Editing a nanobody against a hemerythrin-like protein

Our starting design is a 114-residue nanobody that has no reliably modelled position on its target, a hemerythrin-like domain-containing protein from unclassified Thermoplasmatales. Plausible as they may be, all structures and binding effects here are computed, not measured.

Target sequence: MEEPISAEHSELMTLLYTAEQESHDNSGVIKEVASVFSGHADREEETLVPVLGFMKEWFSGSKQVDVSFLKAKANEFRLEVGTMINEHAQILKLFDEMSTGGEKDACLLSNLRKFMKRHSVIEEYYFYPMATYACKIIDGL

Starting nanobody: QVQLVESGGGLVQVGGSLRLSCVVSGSISSGNIMGWYRQAPGKRREMVADILDNGITKYAGSVKGRFTISRDNAKKTSYLQMNNVKPEDTGVYYCRLWSNGLYWGQGTQVTVSS

Co-folded model of the target and the binder:
Amino acid sequence: MEEPISAEHSELMTLLYTAEQESHDNSGVIKEVASVFSGHADREEETLVPVLGFMKEWFSGSKQVDVSFLKAKANEFRLEVGTMINEHAQILKLFDEMSTGGEKDACLLSNLRKFMKRHSVIEEYYFYPMATYACKIIDGL
Amino acid sequence: QVQLVESGGGLVQVGGSLRLSCVVSGSISSGNIMGWYRQAPGKRREMVADILDNGITKYAGSVKGRFTISRDNAKKTSYLQMNNVKPEDTGVYYCRLWSNGLYWGQGTQVTVSS
Repeated sequence: MEEPISAEHSELMTLLYTAEQESHDNSGVIKEVASVFSGHADREEETLVPVLGFMKEWFSGSKQVDVSFLKAKANEFRLEVGTMINEHAQILKLFDEMSTGGEKDACLLSNLRKFMKRHSVIEEYYFYPMATYACKIIDGL
Repeated sequence: QVQLVESGGGLVQVGGSLRLSCVVSGSISSGNIMGWYRQAPGKRREMVADILDNGITKYAGSVKGRFTISRDNAKKTSYLQMNNVKPEDTGVYYCRLWSNGLYWGQGTQVTVSS
């Protein structure tokens, strides 16, 4: 569950760094997207991923958990999730500020925007609600 | 099982040079990012440099022009060449792999002395 999140973070960061180097007209805005997304991804790796990792271990039959660690991560997730949602909106707004320059830029940026949007929607509609539910389970430990 | 092992840390004089190495064991996906991060006492871990498997690099402003990240994909190894080191470069240096997961090494101490 959490491994797809980390893999998407790595892939999106790779695409953003590549697009920044290759873009003729938008490298500055792409650099800003990469900066926002890097902080966003780090925040999720430190909060969302551990909380979802608990769910994987819990429902796979493992009962060996570090309760104080998980409670700390659950608290951090609840404090940060609003910020993470705002970062999704900020990133998509930055994509809207990019120019529709040459064909190579337009295709690259369109694909990247679609991937970023899909990543954001999956997190907001599935992973963040699931992590919120996991936090309630962790509270009762 | 992915494991990262740093080496090359130690004591270095101000203005001197040091080279850190990180060997990755286990499976690595394509499109991965290897990186170096550091943590000074009482501070948060901060990015030093990232390198993509296609060779694109990014640096923290504080090290740009002084540090060089490189990688050898065949050896699954990243390197951080630290030149003209300063006292503020002192800290524990961690290698990081961002692949089908996020993996950290155990850290290697770098101490810059006058």

Residues are numbered sequentially along each chain, with no antibody numbering scheme. Each variant is one edit to the current lead, our best design so far, and is compared with it.

1. Q: How would you sum up the effect of I56T, in CDR2, on binding? A: Reduced binding is predicted. Threonine is smaller and more polar than isoleucine, but neither design has a dependable pose, so no contact explains the drop. The starting design remains the current lead.

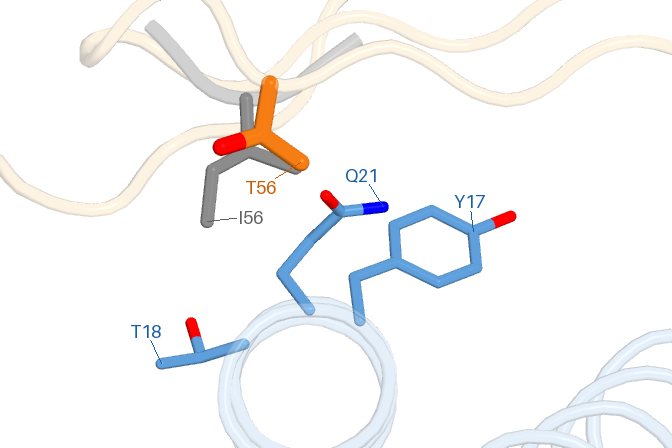
I56T near the target's Tyr17, Thr18 and Gln21, with the old side chain gray, the new one orange and target residues blue. Each close-up shows one of several predicted models, with close polar atoms joined by dashes; the discussion ignores those that don't recur across predictions.

2. Q: What's G31F, in CDR1, likely to do to binding? A: Likely diminish it. An aromatic ring replaces flexible glycine, yet the nanobody's placement stays uncertain and the cause is unclear. We keep Gly31.

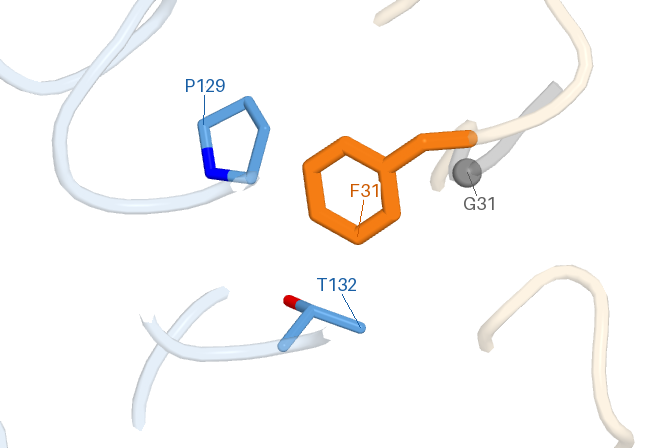
G31F, with the binders superimposed, near the target's Pro129 and Thr132.

3. Q: How would G101D, in CDR3, change the binder's engagement with the target? A: It weakens predicted engagement. Aspartate adds negative charge and restricts the backbone, but without a settled pose we cannot blame either. The edit is dropped.

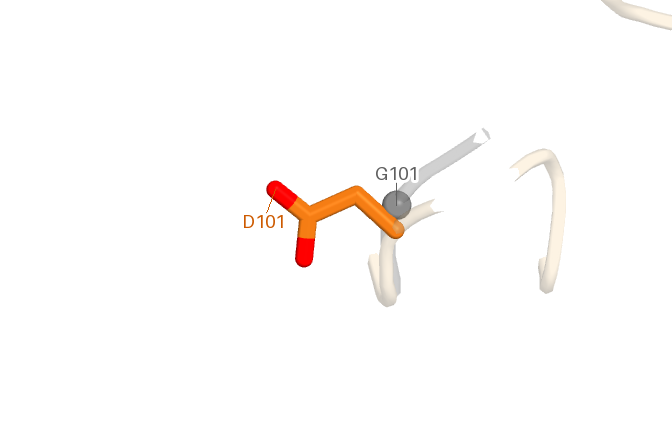
G101D, with the binders superimposed and no target residue close enough to draw.

4. Q: What is the binding consequence of S99D, also in CDR3? A: Reduced binding, by prediction. Trading a hydroxyl for a carboxylate leaves the docking unresolved, with no contacts to interpret. Ser99 stays.

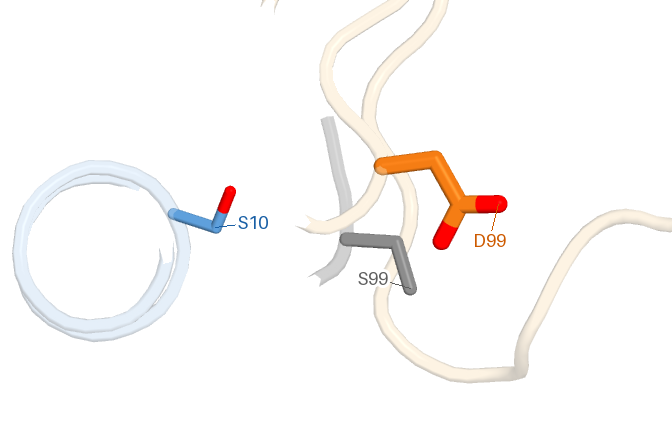
S99D near the target's Ser10.

5. Q: What's G31D likely to do to binding? A: Likely diminish it. Like phenylalanine at this CDR1 position, aspartate yields no trustworthy pose, and the reason for the loss remains open. The current lead is unchanged.

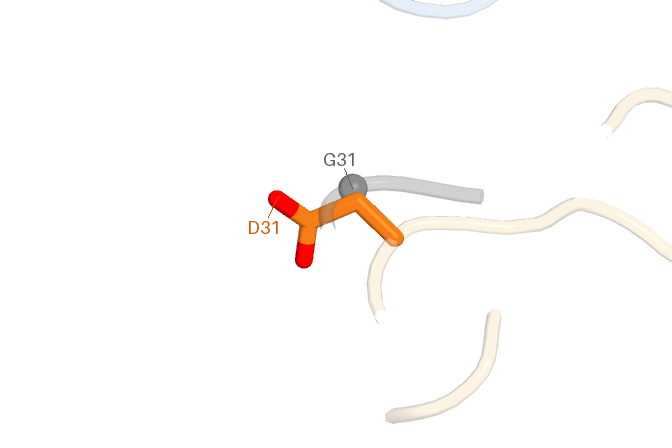
G31D, with no target residue close enough to draw.

6. Q: How would N54H, in CDR2, change engagement? A: It leaves predicted engagement about the same. The binder can now be placed, but His54 only grazes the target's Thr14 and Thr18, perhaps too lightly to matter. We keep Asn54.

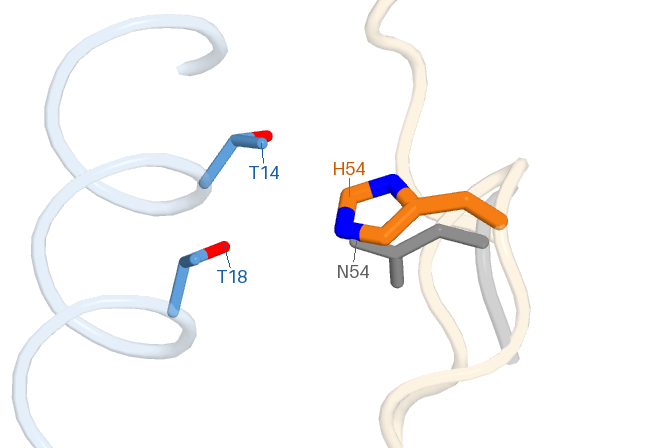
N54H beside the target's Thr14 and Thr18.

7. Q: How would you sum up D50L, in CDR2? A: Enhanced binding is predicted. The design with Asp50 has no firm pose, whereas Leu50 rests against Tyr17 on a target helix. A hydrophobic side chain probably suits that ring better than a carboxylate, which is costly to take out of water. This variant becomes the current lead.

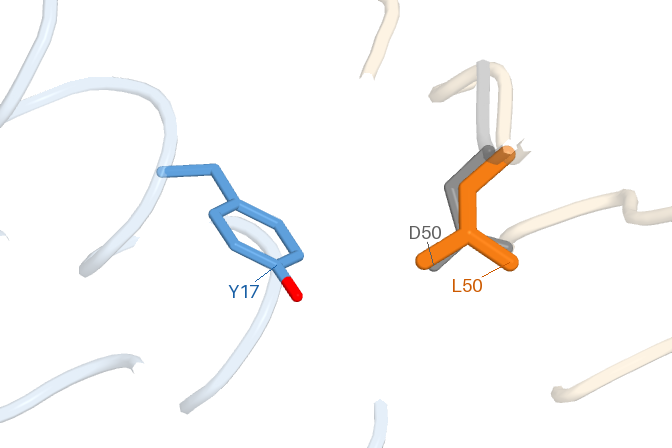
D50L beside the target's Tyr17.

8. Q: What's L52H, in CDR2, likely to do to binding? A: Likely diminish it greatly. Leu52 lies against the target's Thr14 and Tyr17, and with histidine the binder loses its defined placement. A rigid, bulkier ring may not fit this space. Leu52 stays.

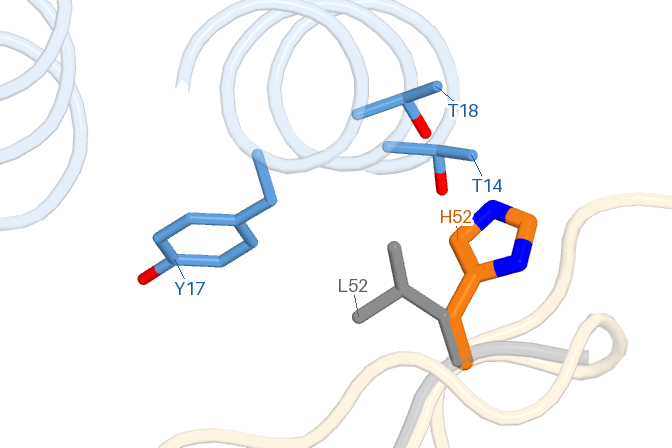
L52H, with the binders superimposed, near the target's Thr14, Tyr17 and Thr18.

9. Q: How would W98R, in CDR3, change engagement? A: It greatly strengthens predicted engagement. Trp98 touches the target's His9, Ser10, Met13, Ala41 and Glu45, with hydrogen bonds to Glu45 and the Ser6 backbone, and from its own backbone to Ser10. Arg98 keeps only the packing on Ser10 and Met13, but adds a salt bridge to the target's Asp42. Matching charge to this acidic patch seems worth more than tryptophan's broader contact. The current lead now carries D50L and W98R.

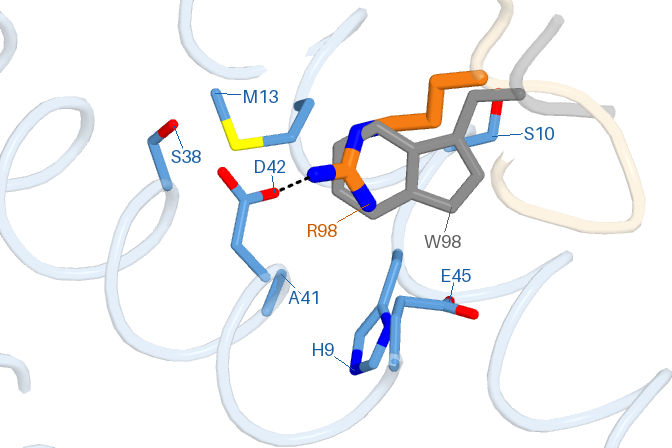
W98R among the target's His9, Ser10, Met13, Ala41, Asp42 and Glu45.

10. Q: What is the binding consequence of R96Y, in CDR3? A: Sharply reduced binding is predicted. Arg96 also forms a salt bridge with the target's Asp42. Neutral tyrosine cannot, and the pose becomes unreliable, suggesting that this charge pair helps anchor the binder. We keep Arg96.

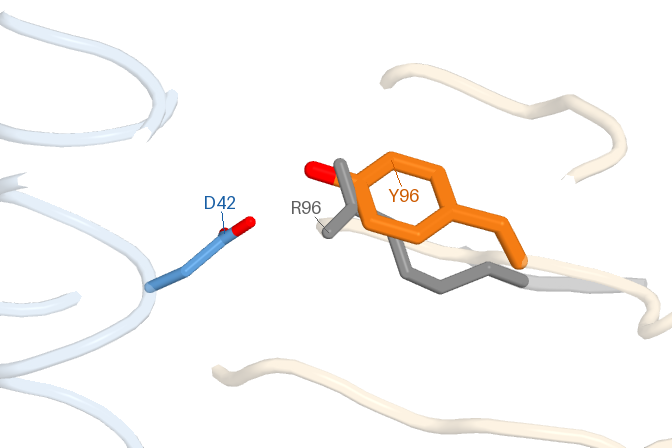
R96Y beside the target's Asp42.

11. Q: What's K58F, in CDR2, likely to do to binding? A: Likely diminish it greatly. Lys58 lies along the target's Tyr17 and pairs its charge with Glu20. With phenylalanine, no clear pose remains. A ring could supply packing, but probably cannot make up for the salt bridge. Lys58 stays.

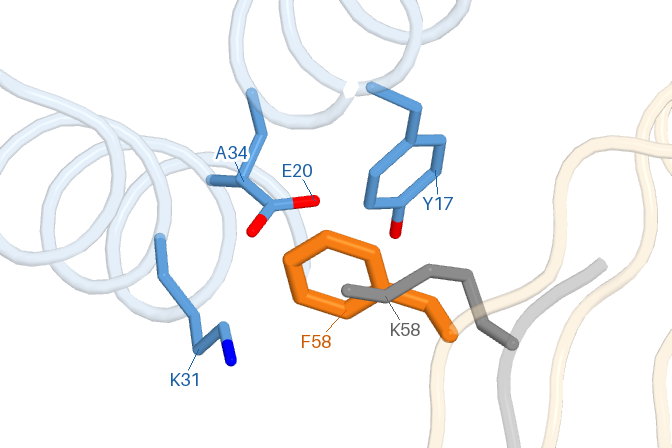
K58F near the target's Tyr17, Glu20, Lys31 and Ala34.

12. Q: How would L102F, in CDR3, change engagement? A: It weakens predicted engagement. Leu102 touches the target's Glu45, and Phe102 additionally reaches Glu2, Ile5, Ser6 and Val49. The binder's Tyr37 gains packing and a hydrogen bond with target Asp42. However, binder Ile33 trades target Tyr17 for Ser10, and binder Gly31 loses its backbone hydrogen bonds to Ser10 and Thr14. The larger ring may shift the binder, costing more than it adds. We keep Leu102.

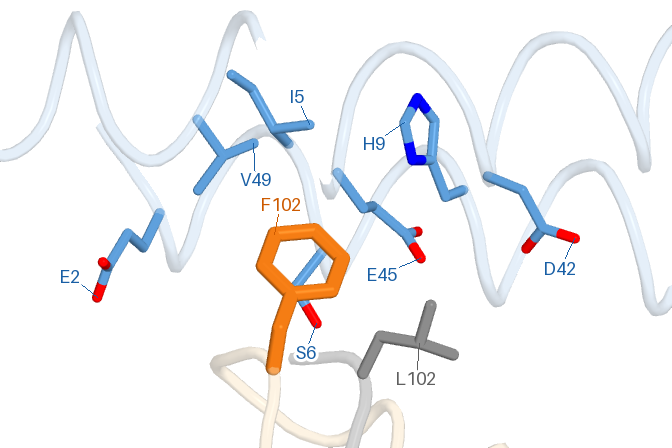
L102F among the target's Glu2, Ile5, Ser6, Glu45 and Val49.

13. Q: How would you sum up G31Y, in CDR1? A: Enhanced binding is predicted. Glycine's backbone hydrogen bonds to the target's Ser10 and Thr14 give way to tyrosine packing across Ser10, Glu11 and Thr14. The binder's Asn100 also picks up target Glu2. A ring with a polar tip plausibly suits this polar stretch of helix. Phenylalanine fared worse here, but in the unsettled starting design, so we cannot single out the hydroxyl. G31Y joins the current lead.

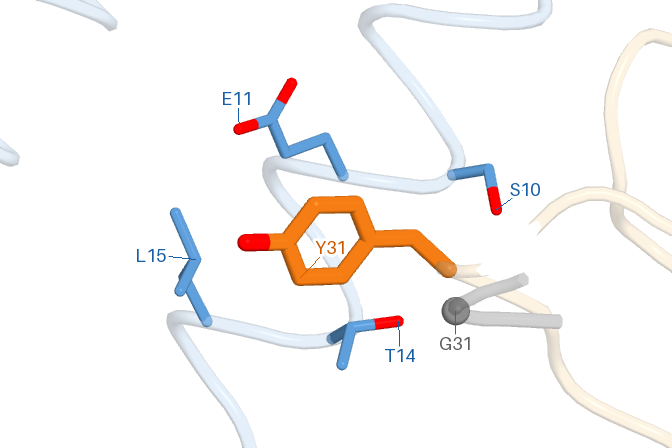
G31Y beside the target's Ser10, Glu11, Thr14 and Leu15.

14. Q: What's L52F, in CDR2, likely to do to binding? A: Likely diminish it greatly. Phe52 still touches the target's Thr14 and Tyr17, as leucine does, but the binder's Ile33 and Leu50 lose Tyr17, and its Arg98 loses Met13. The ring may act as a wedge that holds these residues off the helix. The edit is dropped.

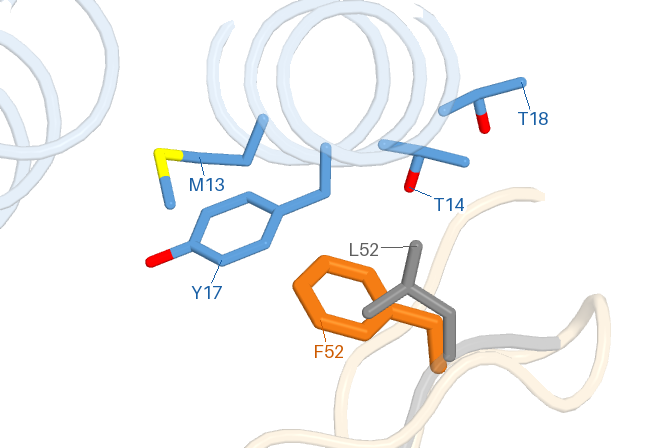
L52F beside the target's Met13, Thr14, Tyr17 and Thr18.

15. Q: How would L52R change engagement? A: It greatly weakens predicted engagement. The binder adopts a different pose, in which Arg52 hydrogen-bonds to the target's Ser35, including its backbone, in place of leucine's packing on Thr14 and Tyr17. Arginine is probably too large for the original spot. Leu52 stays.

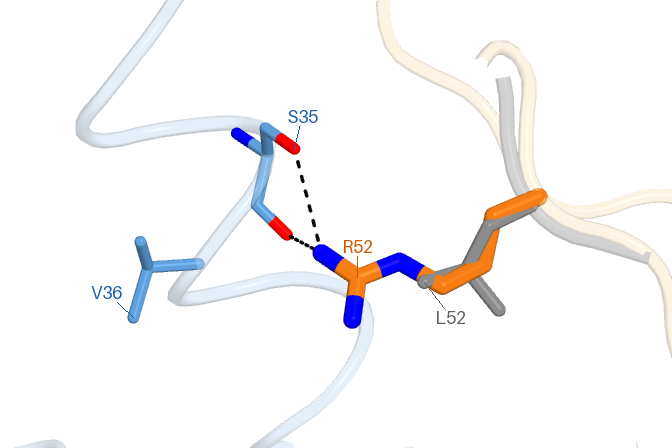
L52R, with the binders superimposed, near the target's Ser35 and Val36.

16. Q: What is the binding consequence of R98W, in CDR3? A: Sharply reduced binding is predicted. Tryptophan sits against the target's Met13, Ser38 and Ala41, but arginine's salt bridge to Asp42 and packing on Ser10 are gone, as is binder Asn100's contact with Glu2. This reversal supports the inference that positive charge matters here. We keep Arg98.

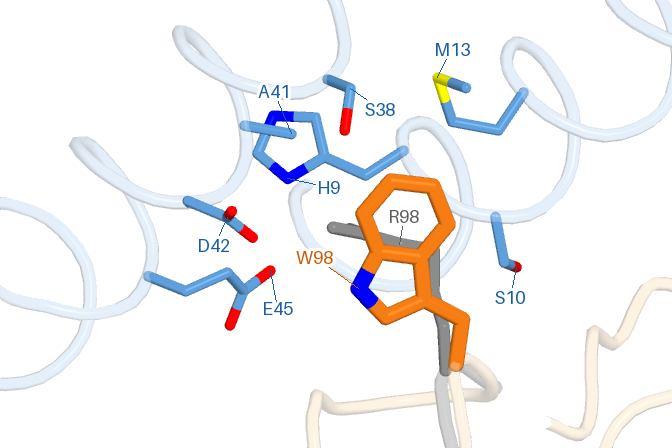
R98W among the target's Ser10, Met13, Ser38, Ala41 and Asp42.

17. Q: What's L52S, in CDR2, likely to do to binding? A: Likely very little. Serine gives up leucine's packing on the target's Thr14 and Tyr17 and makes no lasting contact itself. Meanwhile, binder Asp53 gains a hydrogen bond to Thr14 and binder Ile56 reaches Tyr17, which may compensate. Position 52 thus seems to tolerate shrinking far better than added bulk. The current lead stands.

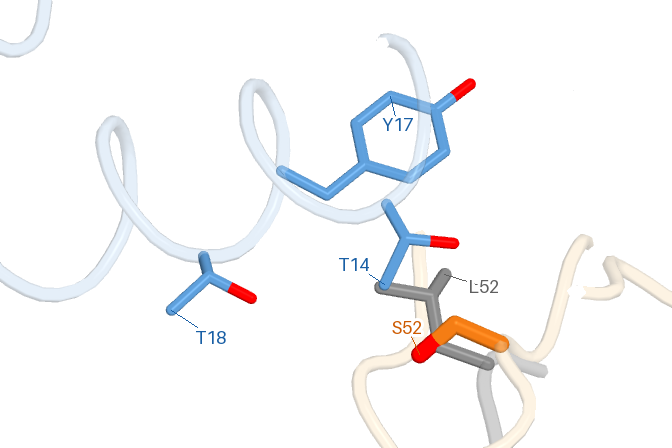
L52S beside the target's Thr14, Tyr17 and Thr18.

The best design overall carries G31Y, D50L and W98R. It has a confidently modelled interface and is predicted to bind far better than the starting design.

Final nanobody: QVQLVESGGGLVQVGGSLRLSCVVSGSISSYNIMGWYRQAPGKRREMVALILDNGITKYAGSVKGRFTISRDNAKKTSYLQMNNVKPEDTGVYYCRLRSNGLYWGQGTQVTVSS

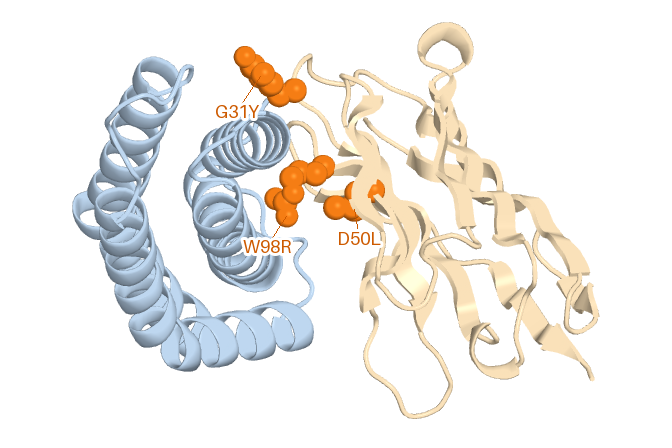
The whole final complex, with the target pale blue, the binder pale orange and the side chains that differ from the start as orange spheres.

So what does this target want from a binder? On its mostly helical site, the predictions favor nonpolar packing around Tyr17, supported by salt bridges. The binder's Ile33, Leu50, Leu52 and Lys58 gather on that ring, with Ile33 also touching Met13. Positive side chains are favored at binder positions 96 and 98, facing the target's Asp42, and at 58, facing Glu20. Tyrosine at binder position 31 covers the target's Ser10, Glu11 and Thr14. Around this core, binder Asn54 hydrogen-bonds to target Thr18, Ile56 rests on Thr18 and Gln21, Asn100 on Glu2, and Leu102 on Glu45.

The predictions disfavor aspartate at binder position 50, aromatic replacements for the three charged anchors, and phenylalanine at 102. At 52, they accept leucine or serine but argue strongly against histidine, phenylalanine and arginine. Throughout, they favor a side chain that matches the local charge and space over one that simply touches more of the target.